The starting design was a nanobody lying against the strands and neighbouring loops of its target, a phage tail assembly chaperone-like domain-containing protein from Vibrionaceae.

Target sequence: MYQYVICDDKNKIIGSLELNEKLDVDNYVDVTDRSDIENPSEYVGFFINRNTGELVAPEVIVPTKEETERAWRDSEIKVCAELKQEADHPYLAEINAYLQLLRDYPSQDDFPNGERPTRPVTPSGSAIIL

Starting nanobody: EVQLVESGGGVVQPGGSLRLSCVASRIDYRLGLIAWYRQTPGNQRDWLATISSDGQTGYADSVKGRFTVSRDNAKNTVYLQMNSLRPEDTALYYCRDLRTNYWGQGTLVTVSS

A model of the two together, with the target as the first chain:
């Protein structure tokens, strides 16, 4: 049983294939005896140097603090939008006030290093958004 | 001389399905290890799927779960079932016998609303 990774024209692994026969085709790279590649399908997205066999992981883009805080804010807006689909929600005013805080969050002078808006509570202090 | 012949291309709406076929131009030629490729203008052919004579398959990650390659050895035919088609699947689709390096002329798939 032979194991291959299949590469695009930039040496990116785009798939894998097992065959009962040996194949010598340019974009099919034999990885059968590679101890560092036990499950070839796990390496889709990696790059492989066809001359040296070296695997290179794709560049990992670590989001900045600003990007992380915008993503959090956007997810909270989505949660609120789902709650507002219930036209008779008893705490719609509190949800709308929170939405405005979320919209304004990236405009705060200390963004992205300031405190996140706090989820609203009922007048008695119970959570509205779970 | 042998050429592979693709068929089944056409125009479909997004979300639609098509089934492509790959046969040989000569009845005495047995299809071997068949791969499907597609090509958009200005780009190289992109590998999509491969099927061996004994039915082992592999797929590009971009089409896995949407495309299925199959074969009917009694009919000497390989198929590519394409489901949940998207506008980015618009391309010229080729089959290739990896053993002999024979190619088809291609069949056009257009996905547009």

Residues are numbered sequentially along each chain, without an antibody scheme. In the nanobody's framework, Trp47 rested on the target's Ile6, Ile14 and Gly15, Gln44 met Asp9, and Asp61 formed a backbone hydrogen bond with Ile14. CDR2 followed the target from Leu17 to Asn20, while CDR1 and CDR3 covered a hydrophobic patch of Leu19, Leu23, Val25 and Tyr28, with a salt bridge from the binder's Arg99 to Glu21 alongside. All structures and outcomes here came from computational prediction, and none was measured in an experiment.

The first trial, Thr50Trp in CDR2, was predicted to diminish binding sharply. Threonine had packed against the target's Leu17 and hydrogen-bonded to Tyr28, whereas the variant could not be placed reliably. The bulky indole probably did not fit a site suited to a small hydroxyl-bearing side chain.

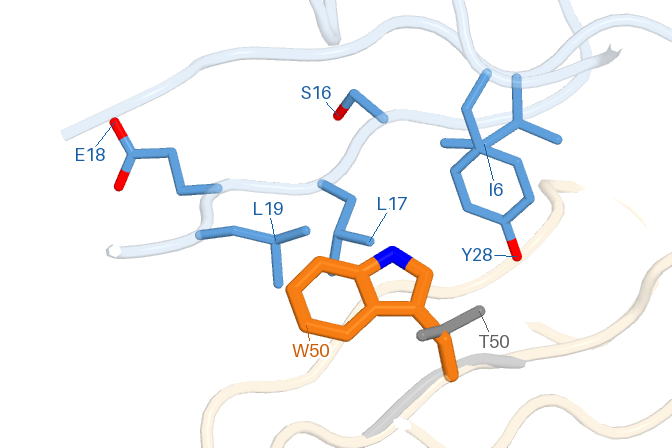
Thr50Trp, overlaid on the earlier design's pose near the target's Leu17 and Tyr28, with the old side chain gray, the new one orange and target residues blue. Here and below, any dashes link polar atoms that lie close in one sampled model; a bond that most other predictions lack is treated as absent in the text.

Thr57Ile, also in CDR2, scored above the starting design. Both side chains only grazed the target's Leu17, and the binder's Gln56 lost its hydrogen bonds to Asn20, so the contacts did not explain the gain. This variant became the current lead.

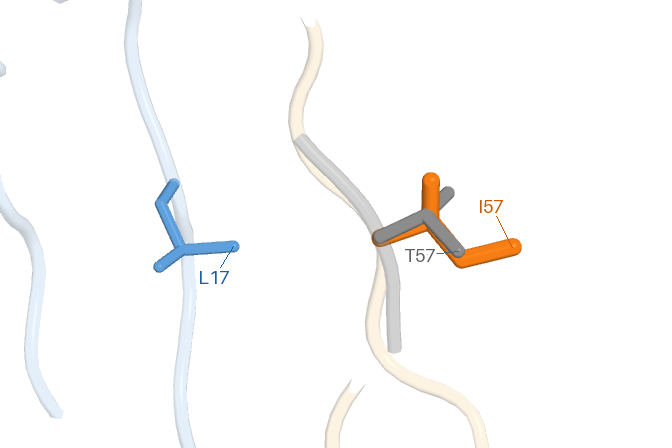
Thr57Ile beside the target's Leu17.

Combining Thr50Val, Ser52Gly and Ile57Val in CDR2 with Leu98Asn in CDR3 scored far below the current lead. No dependable binding geometry emerged. Valine lacked the hydroxyl that Thr50 had offered the target's Tyr28, and asparagine replaced a leucine packed against Leu23, Val25 and Tyr28; the other two positions had been peripheral. No single substitution could be blamed, and all were discarded.

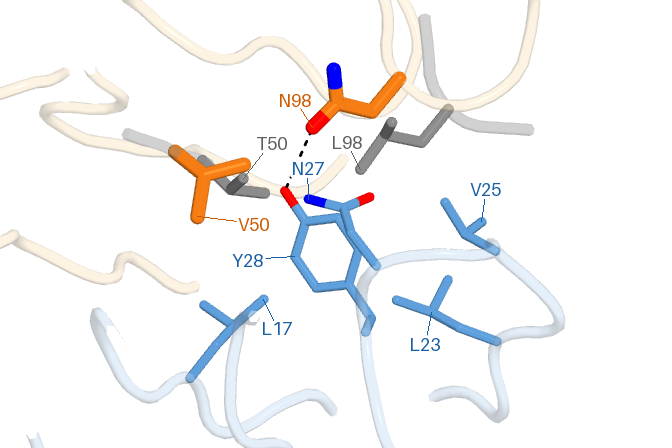
Leu98Asn and Thr50Val with the target's Leu17, Leu23, Val25 and Tyr28.

Asp28Ser and Tyr29Ser in CDR1, together with Ser52Thr and Asp54Lys in CDR2, were predicted to diminish binding greatly. The arrangement of the complex became uncertain. The CDR1 residues had made no consistent contact and Ser52 only brushed the target's Leu19, but Asp54 had hydrogen-bonded to Asn20. Reversing its charge near the acidic target surface was one notable change, though altered loop shape could equally have been responsible.

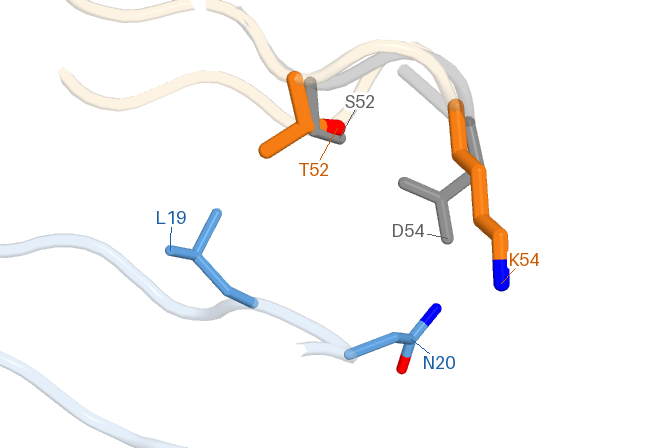
Asp54Lys and Ser52Thr near the target's Leu19 and Asn20.

With Leu98Ile in CDR3, the design scored below the current lead. Isoleucine kept the target's Val25 and Tyr28 but lost Leu23. The binder's Gln44 and Arg99 gained contacts, while Trp47 lost a hydrogen bond to Tyr28 and Asp61 its backbone bond to Ile14. Branching closer to the backbone may have shifted how the nanobody sat, so hydrophobicity alone seemed insufficient here.

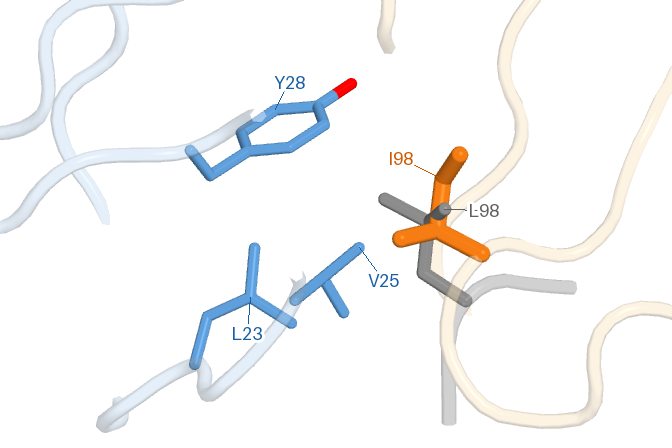
Leu98Ile against the target's Leu23, Val25 and Tyr28.

Shortening a CDR2 side chain through Gln56Asn was predicted to diminish binding. Glutamine had lain against the target's Glu18 and Leu19; asparagine stayed on Glu18 and hydrogen-bonded to its backbone, but no longer reached Leu19. The extra methylene apparently mattered, and glutamine was retained.

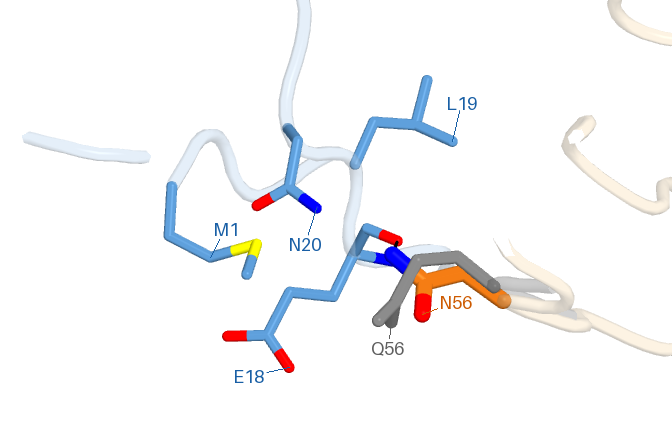
Gln56Asn beside the target's Glu18, Leu19 and Asn20.

Leu33Val in CDR1 scored below the current lead. Leucine had spanned the target's Leu19 and Leu23, whereas valine met only Leu23. New hydrogen bonds from the binder's Ser53 to Glu21 and from Gln56 to the Asn20 backbone did not compensate, suggesting that valine was too small to cover this patch.

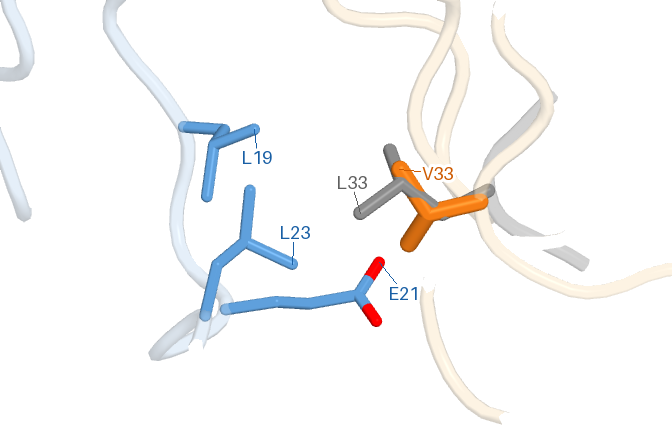
Leu33Val near the target's Leu19, Glu21 and Leu23.

The next trial joined Leu33Ile in CDR1, Asp54Glu in CDR2, and Leu98Asn and Arg99Lys in CDR3, and it was predicted to boost binding. Ile33 kept the target's Leu23 and exchanged Leu19 for Glu21. Glu54 preserved the hydrogen bond to Asn20 and also packed against it. Asn98 retained leucine's three partners while adding a hydrogen bond to Tyr28, whose hydroxyl suits an amide. Lys99 formed a salt bridge with Glu21, which Arg99 had by then only skimmed, and the binder's Gln56 gained hydrogen bonds to Glu18 and Asn20. Credit could not be divided among the substitutions, and all four passed into the current lead.

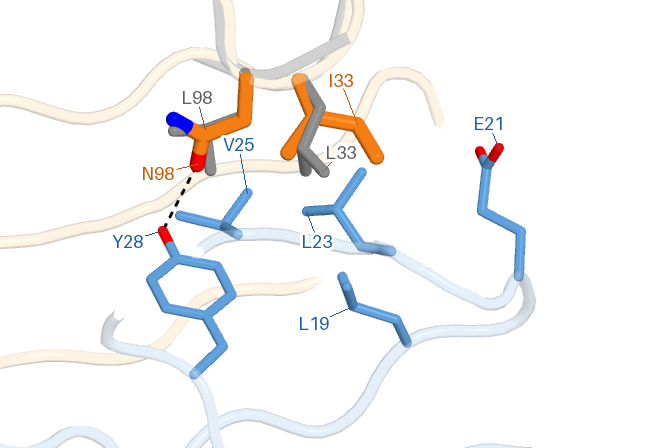
Leu98Asn and Leu33Ile among the target's Leu19, Glu21, Leu23, Val25 and Tyr28.

Arg96Asn in CDR3 scored above that design and became the current lead. Arginine had been only marginally in contact with the target's Val25 and Asp26, and asparagine had no regular partner. Elsewhere, the framework's Tyr37 gained a hydrogen bond to the target's Asn27, while Glu54 lost its hold on Asn20. The benefit was probably indirect, with the smaller side chain letting the framework settle closer.

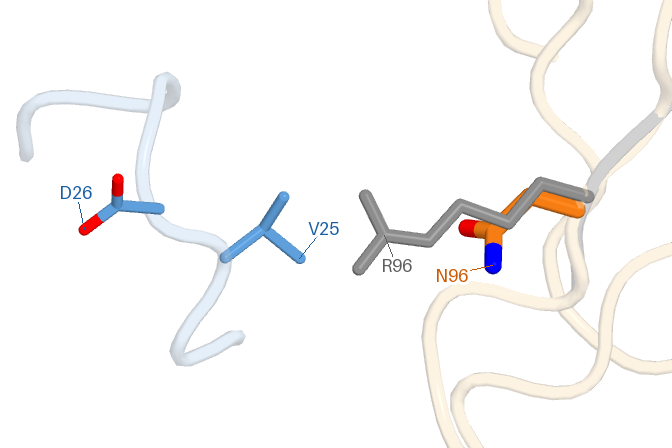
Arg96Asn near the target's Val25 and Asp26.

A steep fall in predicted binding followed Ile33Lys in CDR1. Isoleucine had packed against the target's Glu21 and Leu23, and the lysine variant had no credible placement. Although Glu21 offered an opposite charge, burying an ammonium group beside the hydrophobic patch was probably too costly.

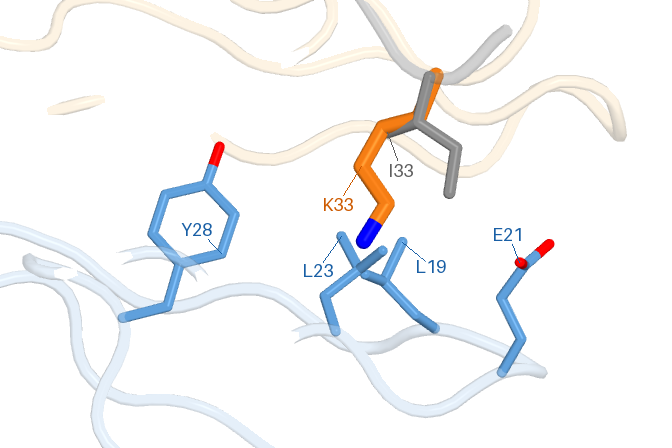
Ile33Lys, overlaid on the earlier design's pose beside the target's Leu19, Glu21, Leu23 and Tyr28.

Ser52Gly in CDR2 scored about level with the current lead. Both residues sat at the fringe of the target's Leu19, and the binder's Gln56 lost its bonds to the Glu18 and Asn20 backbone without evident penalty. The serine side chain seemed to contribute little, but with no gain it stayed.

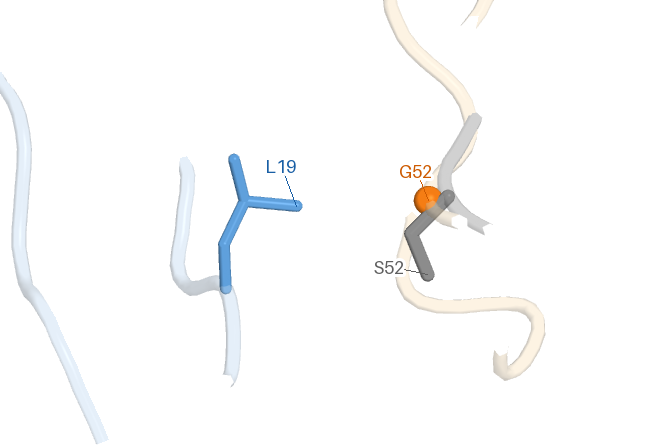
Ser52Gly beside the target's Leu19.

Ser52Thr and Glu54Lys in CDR2, made with the CDR3 reversions Asn96Arg and Asn98Leu, scored far below the current lead. The modelled complex was unreliable. Leucine could not supply Asn98's hydrogen bond to the target's Tyr28, and arginine undid an earlier gain. Ser52 and Glu54 had made little contact, yet threonine and lysine at these positions had now twice appeared together in a large loss, without either being tested alone.

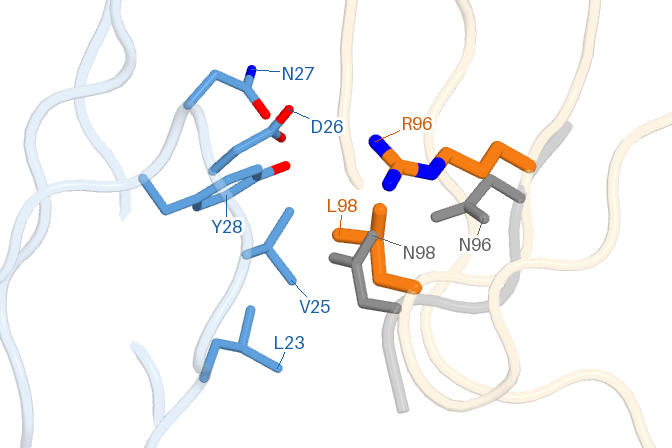
Asn98Leu and Asn96Arg near the target's Leu23, Val25, Asp26 and Tyr28.

Gln56Lys and Gly58Asn in CDR2, plus Asn98Leu and Lys99Trp in CDR3, were predicted to diminish binding substantially. Lys56 formed a salt bridge with the target's Glu18 but abandoned Leu19 and Asn20. Asn58, replacing a glycine that scarcely met the target, packed on Leu17 and bonded to the Glu18 backbone. Leu98 lost Val25 and the hydrogen bond to Tyr28, and Trp99 reduced the Glu21 salt bridge to a hydrogen bond. The framework's Tyr37 and Gln44 gained contacts, but Ile33 left Leu23 and Thr50 lost both Leu17 and Tyr28. The new interactions appeared to have come at the expense of the central ones.

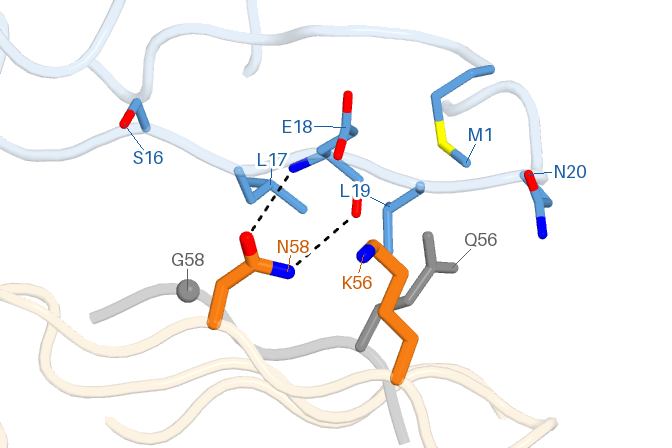
Gln56Lys and Gly58Asn along the target's Ser16 to Asn20.

Gly58Ser in CDR2 scored far below the current lead. Glycine had lain lightly against the target's Ser16 and Leu17, and with serine no convincing complex was found. Even a small side chain may have crowded this strand, or the binder's backbone may have needed glycine's flexibility.

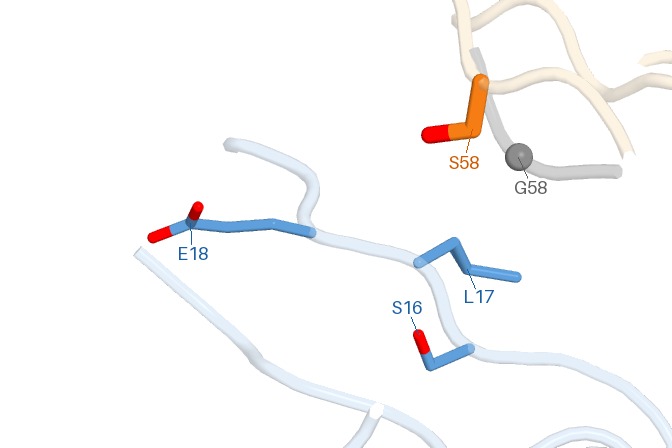
Gly58Ser facing the target's Ser16, Leu17 and Glu18.

Gly58Asn on its own was predicted to diminish binding severely. The light contact with the target's Ser16 and Leu17 gave way to an undefined binding mode. Asparagine had found partners here earlier, but only within a rearranged, much poorer interface, consistent with a side chain at this position disturbing the fit.

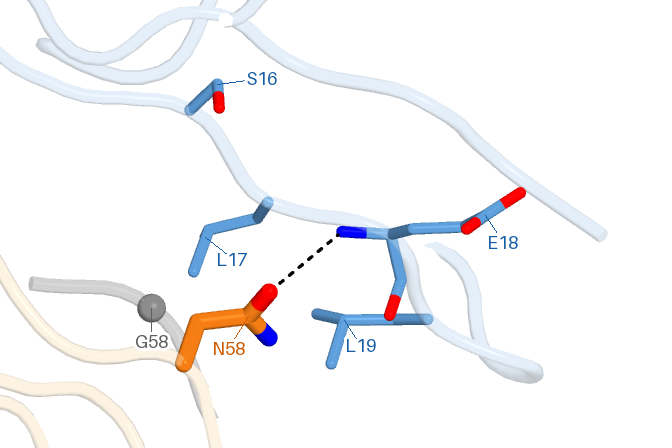
Gly58Asn next to the target's Ser16 to Leu19.

The best design was therefore the one reached with Arg96Asn, which also carried Leu33Ile, Asp54Glu, Thr57Ile, Leu98Asn and Arg99Lys. It scored far above the start, and its interface was predicted with confidence.

Final nanobody: EVQLVESGGGVVQPGGSLRLSCVASRIDYRLGIIAWYRQTPGNQRDWLATISSEGQIGYADSVKGRFTVSRDNAKNTVYLQMNSLRPEDTALYYCNDNKTNYWGQGTLVTVSS

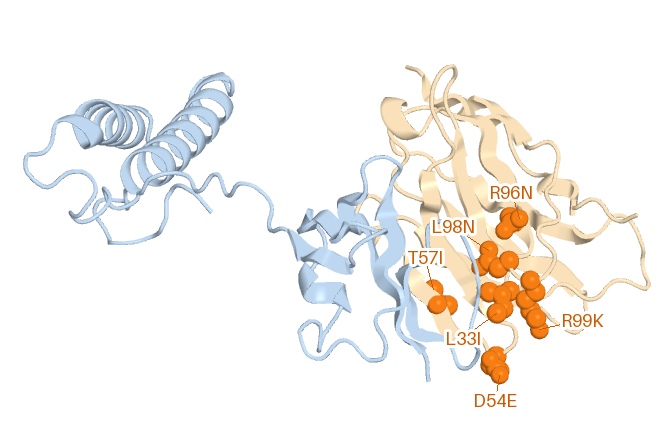
The final complex, with the target pale blue, the binder pale orange and side chains differing from the start as orange spheres.

The predictions favored a binder that kept its framework against the target, with Trp47 on Ile6 and Ile14, Asp61 paired with the Ile14 backbone, Gln44 on Asp9 and Tyr37 bonded to Asn27. The target's Tyr28 was best served by compact hydrogen-bonding side chains, Thr50 and Asn98. Binder position 33 suited leucine or isoleucine over Leu23, position 56 a glutamine long enough to reach Leu19, and position 99 a positive charge facing Glu21, although Ile33, Asn98 and Lys99 were favored only as part of a group. Ile57 and Asn96 helped with little direct contact. The predictions disfavored bulk at position 50, valine or lysine at 33, isoleucine at 98, a shorter amide at 56, and either tested replacement for Gly58.